The target is a winged helix-turn-helix domain-containing protein from Halobacteria.

Target sequence: MADPGRKPTITDAEILRVVRLLPDPVVTANEISDEIDMTPQGVNSRLDDLVEDGYLRQKNVGSRAVVYWLTESGKEKAATEAA

Starting nanobody, numbered sequentially along the chain: EVQLVESGGGVVQPGGSLRLSCAASGFTFSGYNLYWYRQAAGIERELIARIYTDGSTYYVDSVKGRFTISRDNSENTMYLQMNSLRAEDTGLYYCAARPEYYYGGSREKYWGQGTLVTVSS

Modelled complex:
């Protein structure tokens, strides 16, 4: 049972689901941060882990921006729900 | 100087339990995401578990239900409780840490030296 006095933790599957549901083919950390209760800086480190896990890919766009998108395994992970 | 030191490794029988610890010096864990990796002979180092600053965790399938990662920021220490150990869990176990917020700094993980776990009868 969840502790009703604690803020829920944000899972990898929840982050990947946000990426899946956003309408554009690629997303940024700021776009993800707008959808979940996490700062863009906190989102950045989670996204790096998800890239290393093989759930996301990333690409630098110019000198300052990074975009992300789901891999096939990331789509599968986004479909799983860990409560 | 930043340093991570693992401890708690040893020889244990199949089905046994071990608790690994990772202590940090030169920085505090409170702002860091924390990781356990393992490396068996002839295999690349693999992630087995991680724990974020908000307490959320991730486990690879091969250890789910058997291993529990935890952190104690007040003791600047992370733990890995390993239950129901199997021969395939034998390997060198490393802790790692990466800042939650980079602030223009490095995205590379800090690594410990490793602690050996041997599961054999």
């Amino acid at each position: 049972m969840a502790d009703p006095g604690r803020k829920p933790t944000i899972t990898d599957a929840e982050i990947l689901r946000v990426v899946r549901l956003l309408p554009d083919p690629v997303v940024t950390a700021n776009e993800i941060s707008d959808e979940i209760d996490m700062t863009p800086q906190g989102v950045n480190s989670r996204l790096d882990d998800l890239v290393e896990d093989g759930y996301l890919r990333q690409k630098n766009v110019g000198s300052r921006a990074v975009v992300y998108w789901l891999t096939e395994s990331g789509k599968e992970k986004a479909a799983t729900e860990a409560a | 100087e930043v340093q991570l030191v693992e401890s708690g490794g040893g020889v244990v029988q199949p089905g046994g339990s071990l608790r690994l610890s990772c202590a940090a010096s030169g920085f505090t864990f409170s702002g860091y995401n924390l990781y356990w990796y393992r490396q068996a002979a002839g295999i690349e180092r693999e992630l087995i578990a991680r724990i974020y600053t908000d307490g959320s965790t991730y486990y690879v399938d091969s250890v789910k239900g058997r291993f529990t990662i935890s952190r104690d920021n007040s003791e600047n220490t992370m733990y890995l409780q390993m239950n129901s150990l199997r021969a395939e869990d034998t390997g060198l176990y490393y802790c790692a840490a990466r800042p939650e917020y980079y602030y223009g700094g490095s995205r590379e993980k800090y690594w410990g030296q490793g602690t050996l776990v041997t599961v054999s009868s």

Every structure and binding effect described here is predicted by computation, not measured.

The first candidate carries Y to Q at position 58, in CDR2, where the tyrosine hydrogen-bonds to target Y55. Predicted binding is about the same, and the starting design remains the baseline. The glutamine only grazes target D12 and R46, and the binder shifts, losing CDR3 contacts with target G42 and S45.

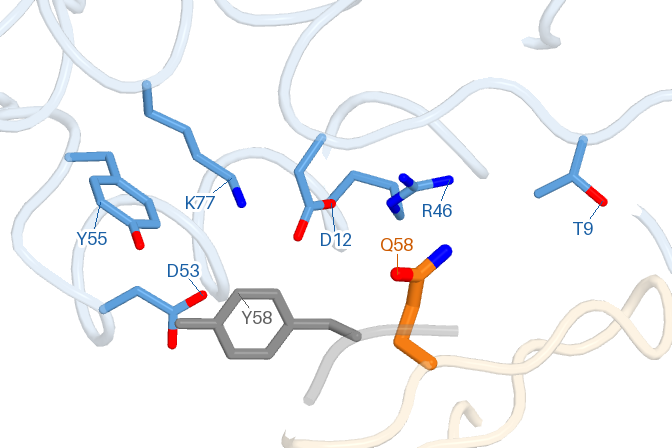
Y to Q at position 58, with the old side chain gray, the new one orange, and target residues including D12, R46 and Y55 blue. Dashes in these pictures mark polar contacts in a single prediction; the text counts only contacts that most of the models share.

Next, Y to H at position 58 replaces the same partner of target Y55, alongside G to P at position 105, a CDR3 site with no lasting contact. Predicted binding is stronger, and this becomes the baseline. The histidine brushes target D53, and the proline rests against target V66. Binder Y37 and Y102 gain hydrogen bonds to target E52 and N44, respectively, while binder R98 and R107 lose salt bridges to target E52 and D48. Proline may usefully stiffen the loop, but neither replacement is tested alone.

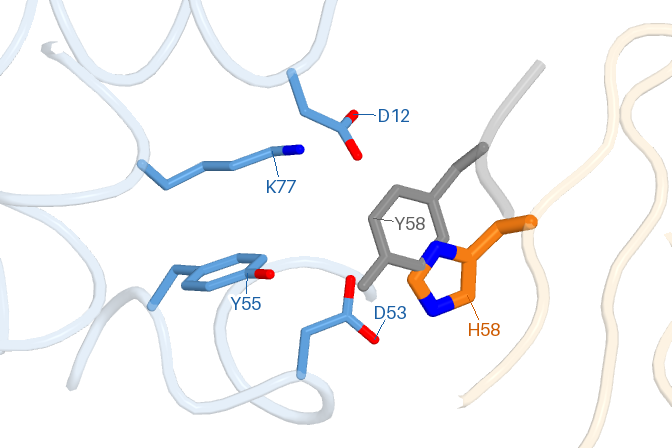
Y to H at position 58, with target D12, D53, Y55 and K77.

Three replacements come together: Y to F at position 35 (CDR1), R to F at position 50 (CDR2) and Y to T at position 103 (CDR3). Binder Y35 hydrogen-bonds to target D49, R50 forms salt bridges with target D12, D49 and D53, and Y103 lies against target Q41. The calculation strongly disfavors this candidate and finds no reliable placement for it. Removing a hydroxyl and a positive charge probably leaves the target's aspartates short of partners.

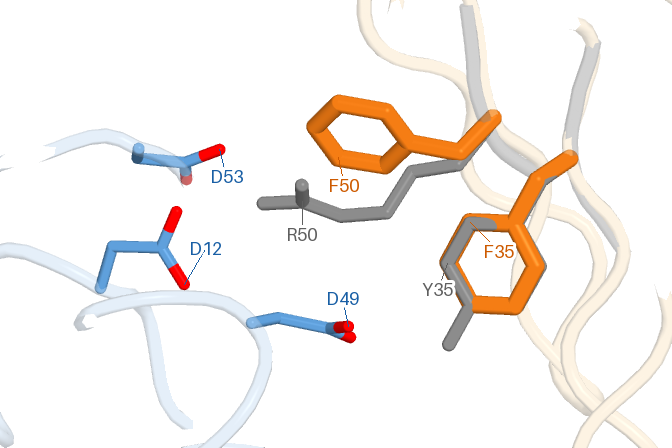
R to F at position 50 and Y to F at position 35, overlaid on the earlier pose with target D12, D49 and D53.

T to I at position 57 alters a CDR2 residue with no persistent target contact. The candidate is predicted to bind worse. Isoleucine makes no steady contact either; binder Y52 gains a hydrogen bond to target D49, and binder S106 loses one to target Q58. The effect appears indirect.

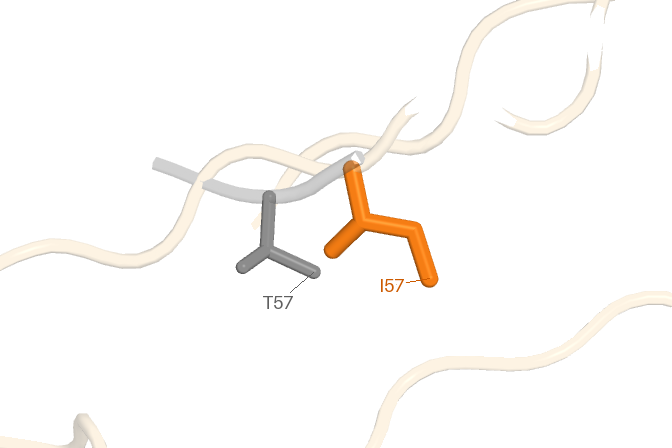
T to I at position 57, with no target residue near enough to draw.

Y to D at position 52, in CDR2, is paired with Y to N at position 101, in CDR3. The first tyrosine leans on target R46, the second on target Q41 and G42. Predicted binding is weaker. The binder docks differently, its new aspartate bonding to target Y55 and K77 and its asparagine skimming target T9 and T11. These contacts apparently do not make up for the original arrangement.

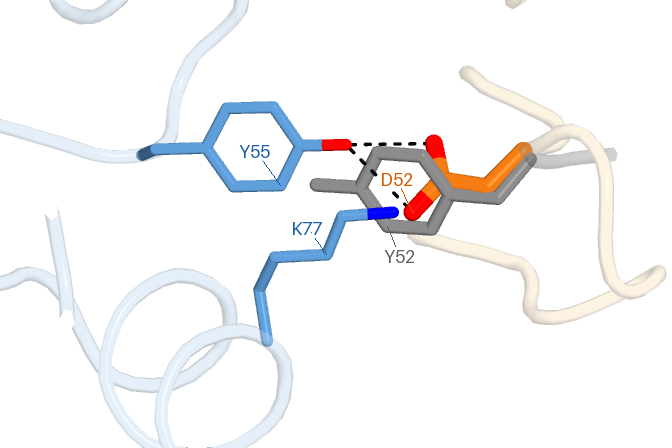
Y to D at position 52, with target Y55 and K77 and the old binder overlaid on the new pose.

Y to T at position 102 changes a well-connected CDR3 residue, which hydrogen-bonds with target Q41, N44 and D48, partly through its backbone, and covers target N44 and S45. The replacement is predicted to weaken binding. No dependable pose emerges; threonine is probably too short to span this stretch of helix.

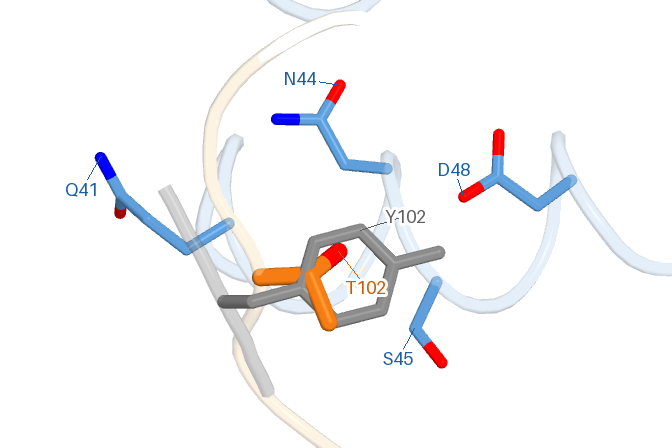
Y to T at position 102, with target Q41, N44, S45 and D48.

The next candidate has R to L at position 50 and E to L at position 100. The arginine pairs with target D12, D49 and D53, and the CDR3 glutamate's backbone bonds to target S45. Predicted binding is far weaker, and the binder's placement is uncertain. A hydrophobic group facing the acidic patch is again a likely cause, though position 100 may contribute.

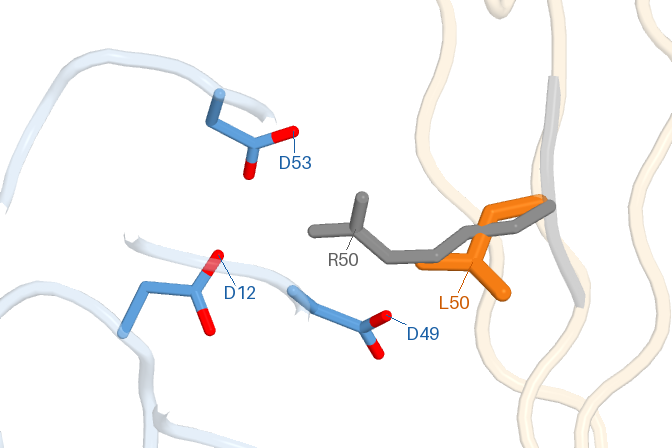
R to L at position 50, overlaid on the earlier pose with target D12, D49 and D53.

N to L at position 33 accompanies Y to I at position 103. The CDR1 asparagine lightly touches target S45 and D49, and the tyrosine sits against target Q41. This candidate is predicted to bind much worse and cannot be placed reliably. Aliphatic side chains may suit this polar surface poorly, but their separate effects are unknown.

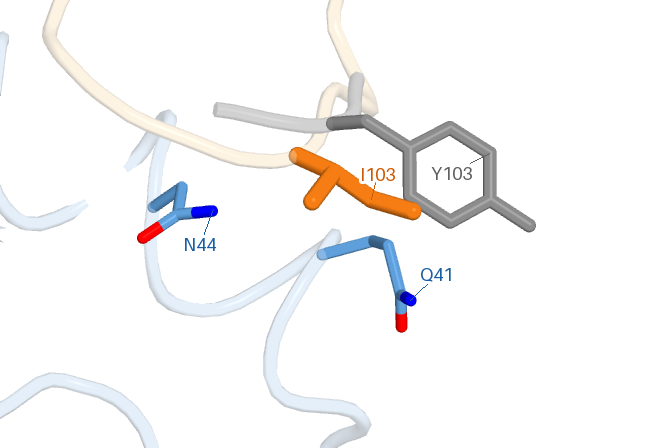
Y to I at position 103, with target Q41 and N44.

CDR3 now receives Y to N at position 102, S to R at position 106 and K to Y at position 109. The tyrosine engages target Q41, N44, S45 and D48, the serine hydrogen-bonds to target D48 and Q58, and the lysine pairs with target E52. The set is heavily disfavored by the calculation. No convincing complex forms, plausibly because several of the loop's attachments change at once.

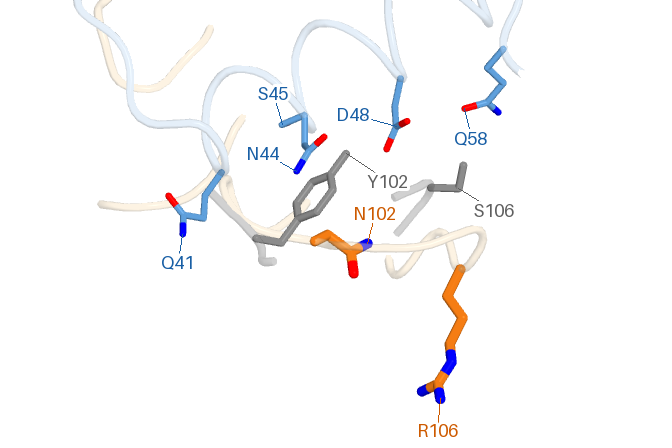
Y to N at position 102 and S to R at position 106, with target Q41, N44, S45, D48 and Q58.

R to L at position 107 replaces a CDR3 arginine that, in the baseline, hardly reaches target D48. It is predicted to strengthen binding and joins H58 and P105 in the new baseline. Leucine's contact with target D48 is just as marginal, so the contacts do not explain the gain.

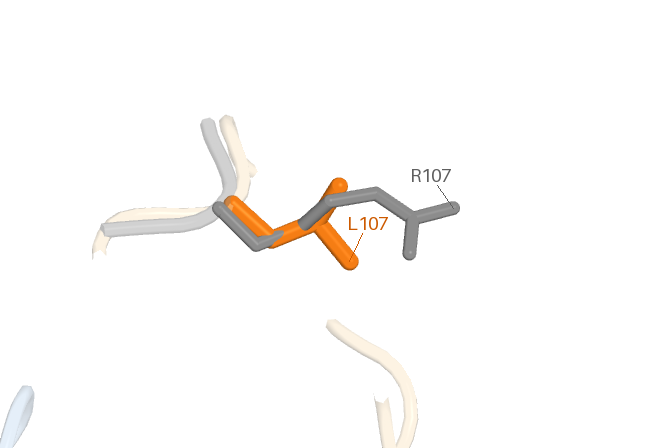
R to L at position 107, with no target residue within drawing range.

H to Y at position 58 and P to G at position 105 restore starting residues, together with S to D at position 106. The histidine grazes target D12 and D53, the proline meets target V66, and the serine bonds to target D48 and Q58. Predicted binding is much weaker, with no trustworthy pose. Besides undoing an earlier gain, the candidate puts a carboxylate near target D48, which may repel it.

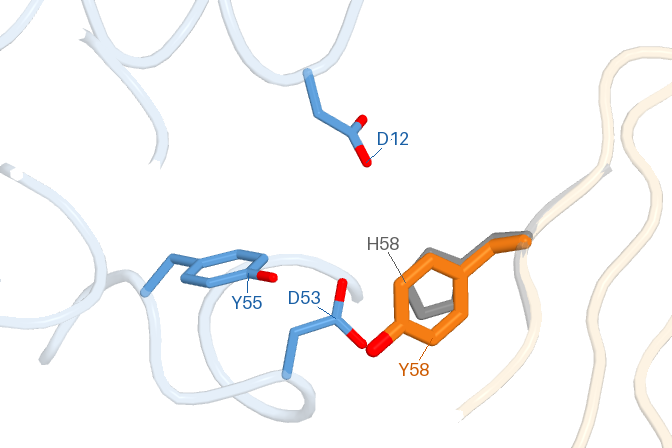
H to Y at position 58, overlaid on the earlier pose with target D12, D53 and Y55.

Another candidate combines G to N at position 31, E to D at position 100 and L to R at position 107. The CDR1 glycine has no regular partner, the glutamate's backbone bonds to target S45, and the leucine brushes target D48. The calculation disfavors it. Arginine contacts target N44 and regains the salt bridge to target D48, while binder N31 and D100 hold no steady contact. Losing the backbone bond or the favored leucine could account for the result.

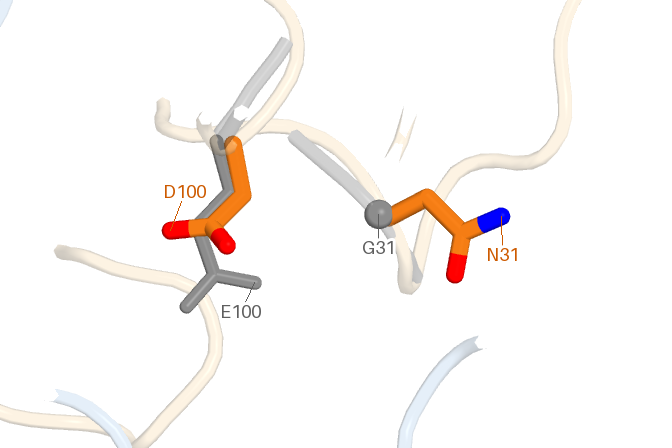
E to D at position 100 and G to N at position 31, with the old binder overlaid on the new pose and no target residue in range.

Next come T to A at position 57, Y to S at position 101 and S to N at position 106. The threonine lacks a stable contact, the tyrosine lies on target Q41 and G42, and the serine bonds to target D48 and Q58. The candidate is predicted to bind better, and all three replacements enter the baseline. Binder S101 still meets target Q41, N106 preserves the bonds at its position, and binder N33 gains a hydrogen bond to target S45. A smaller residue at 101 may let the loops settle against the helix, although no replacement is isolated.

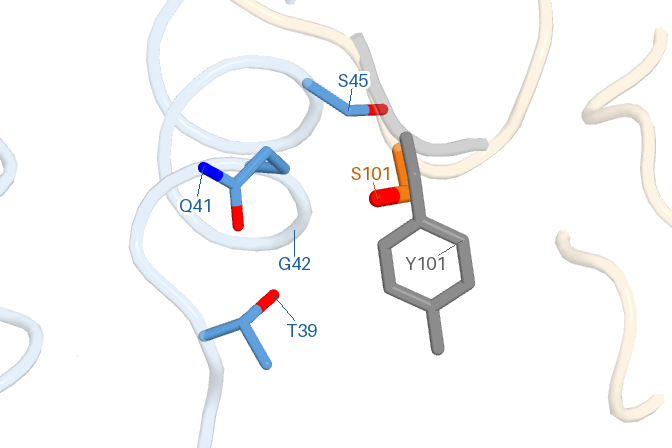
Y to S at position 101, with target T39, Q41, G42 and S45.

S to D at position 30 is tried with Y to R at position 52. The CDR1 serine has no consistent contact, while the tyrosine now hydrogen-bonds to target D12 and R46 and leans on the latter. The pair is predicted to weaken binding greatly. Binder D30 finds no partner, and the arginine forms salt bridges with target D12 and D49 but sits near positively charged target R46. The pose shifts, and binder R50 loses its bridge to target D49. Repulsion and competition for the aspartates may outweigh the new pairings.

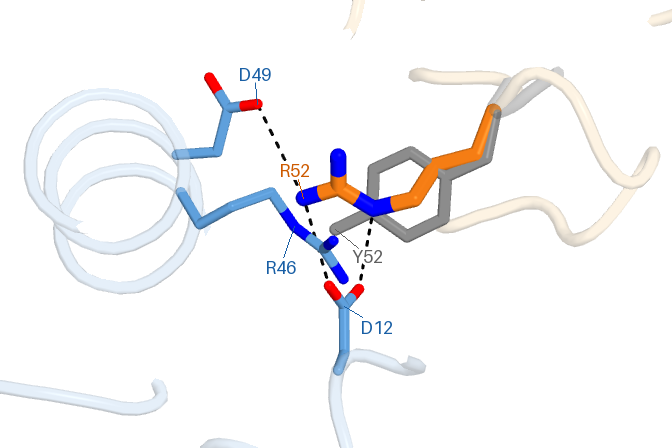
Y to R at position 52, with target D12, R46 and D49 and the old binder overlaid on the new pose.

Y to D at position 102 comes with G to S at position 104, also in CDR3. The tyrosine spans target Q41, N44, S45 and D48, and the glycine just reaches target N44. Predicted binding is far weaker, and the docking is unresolved. Aspartate probably sacrifices the ring's packing while bringing like charge toward target D48; losing glycine may also strain the loop.

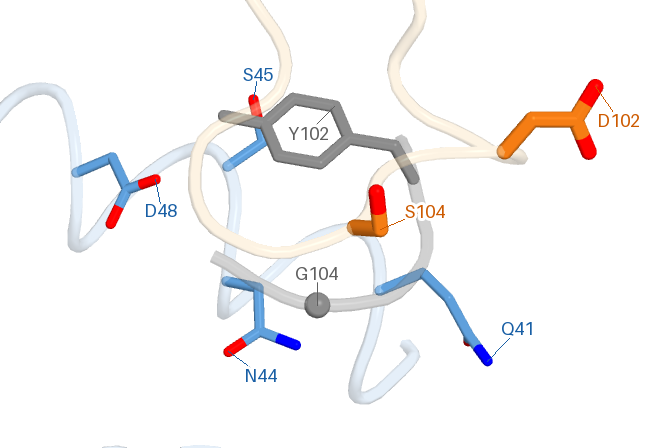
Y to D at position 102 and G to S at position 104, with target Q41, N44, S45 and D48.

S to Y at position 30 enlarges the CDR1 residue that has no steady target partner. The calculation strongly disfavors it. Tyrosine has no such partner either, and the contacts leave this large loss unexplained.

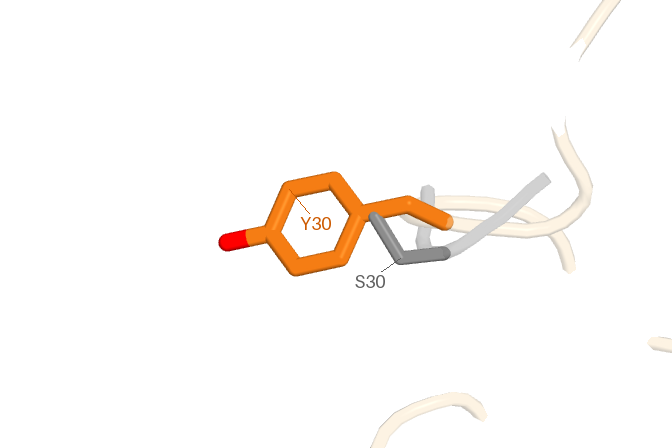
S to Y at position 30, with the old binder overlaid on the new pose and no target residue close enough to show.

Y to E at position 102 on its own replaces the partner of target Q41, N44, S45 and D48. The candidate is predicted to bind far worse, and no reliable pose is found. Every candidate lacking this tyrosine fares poorly, which suggests its ring and hydroxyl matter; repulsion from target D48 may add to the cost here.

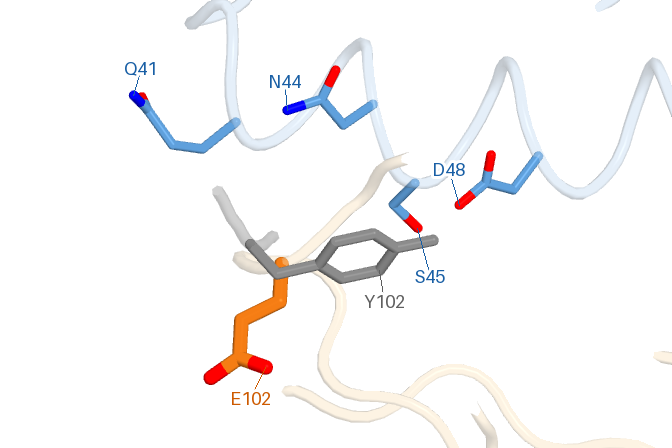
Y to E at position 102, overlaid on the earlier pose with target Q41, N44, S45 and D48.

The best design overall is the last baseline, carrying A57, H58, S101, P105, N106 and L107. Its predicted binding is far stronger than the starting design's, and its interface is modelled with moderate confidence.

Final sequence: EVQLVESGGGVVQPGGSLRLSCAASGFTFSGYNLYWYRQAAGIERELIARIYTDGSAHYVDSVKGRFTISRDNSENTMYLQMNSLRAEDTGLYYCAARPESYYGPNLEKYWGQGTLVTVSS

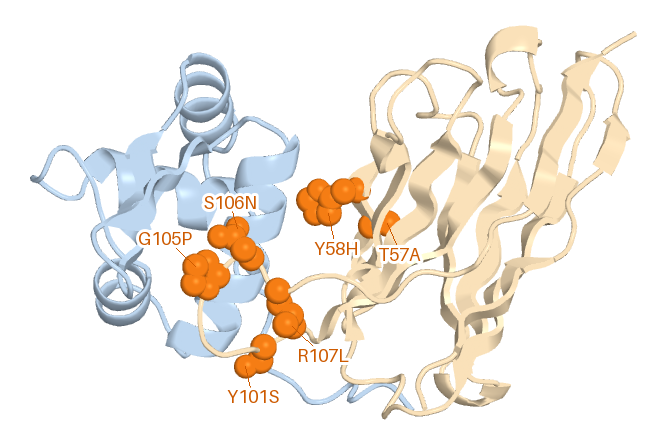
The final complex, with the target pale blue, the binder pale orange and side chains that differ from the start as orange spheres.

The predictions favor a binder that meets this target's acidic surface with well-placed positive charges and hydrogen bond donors. Binder R50 faces target D12, D49 and D53, with Y35 and R98 also on target D49, Y52 and H58 on target D12, and Y37 and K109 on target E52. Along the target helix from Q41 to D48, tyrosine at binder position 102 has the clearest support. Leucine is favored at 107, and, in combination with other replacements, so are a small polar residue at 101, proline at 105 against target V66, and a neutral hydrogen-bonding residue at 106.

The calculation disfavors short or acidic residues at 102 and candidates with a hydrophobic residue at 50 or a charge at 52 or 106, though that evidence comes from combined replacements. It also disfavors the bulkier residues tried at 30 and 57, even though neither position holds a steady contact with the target.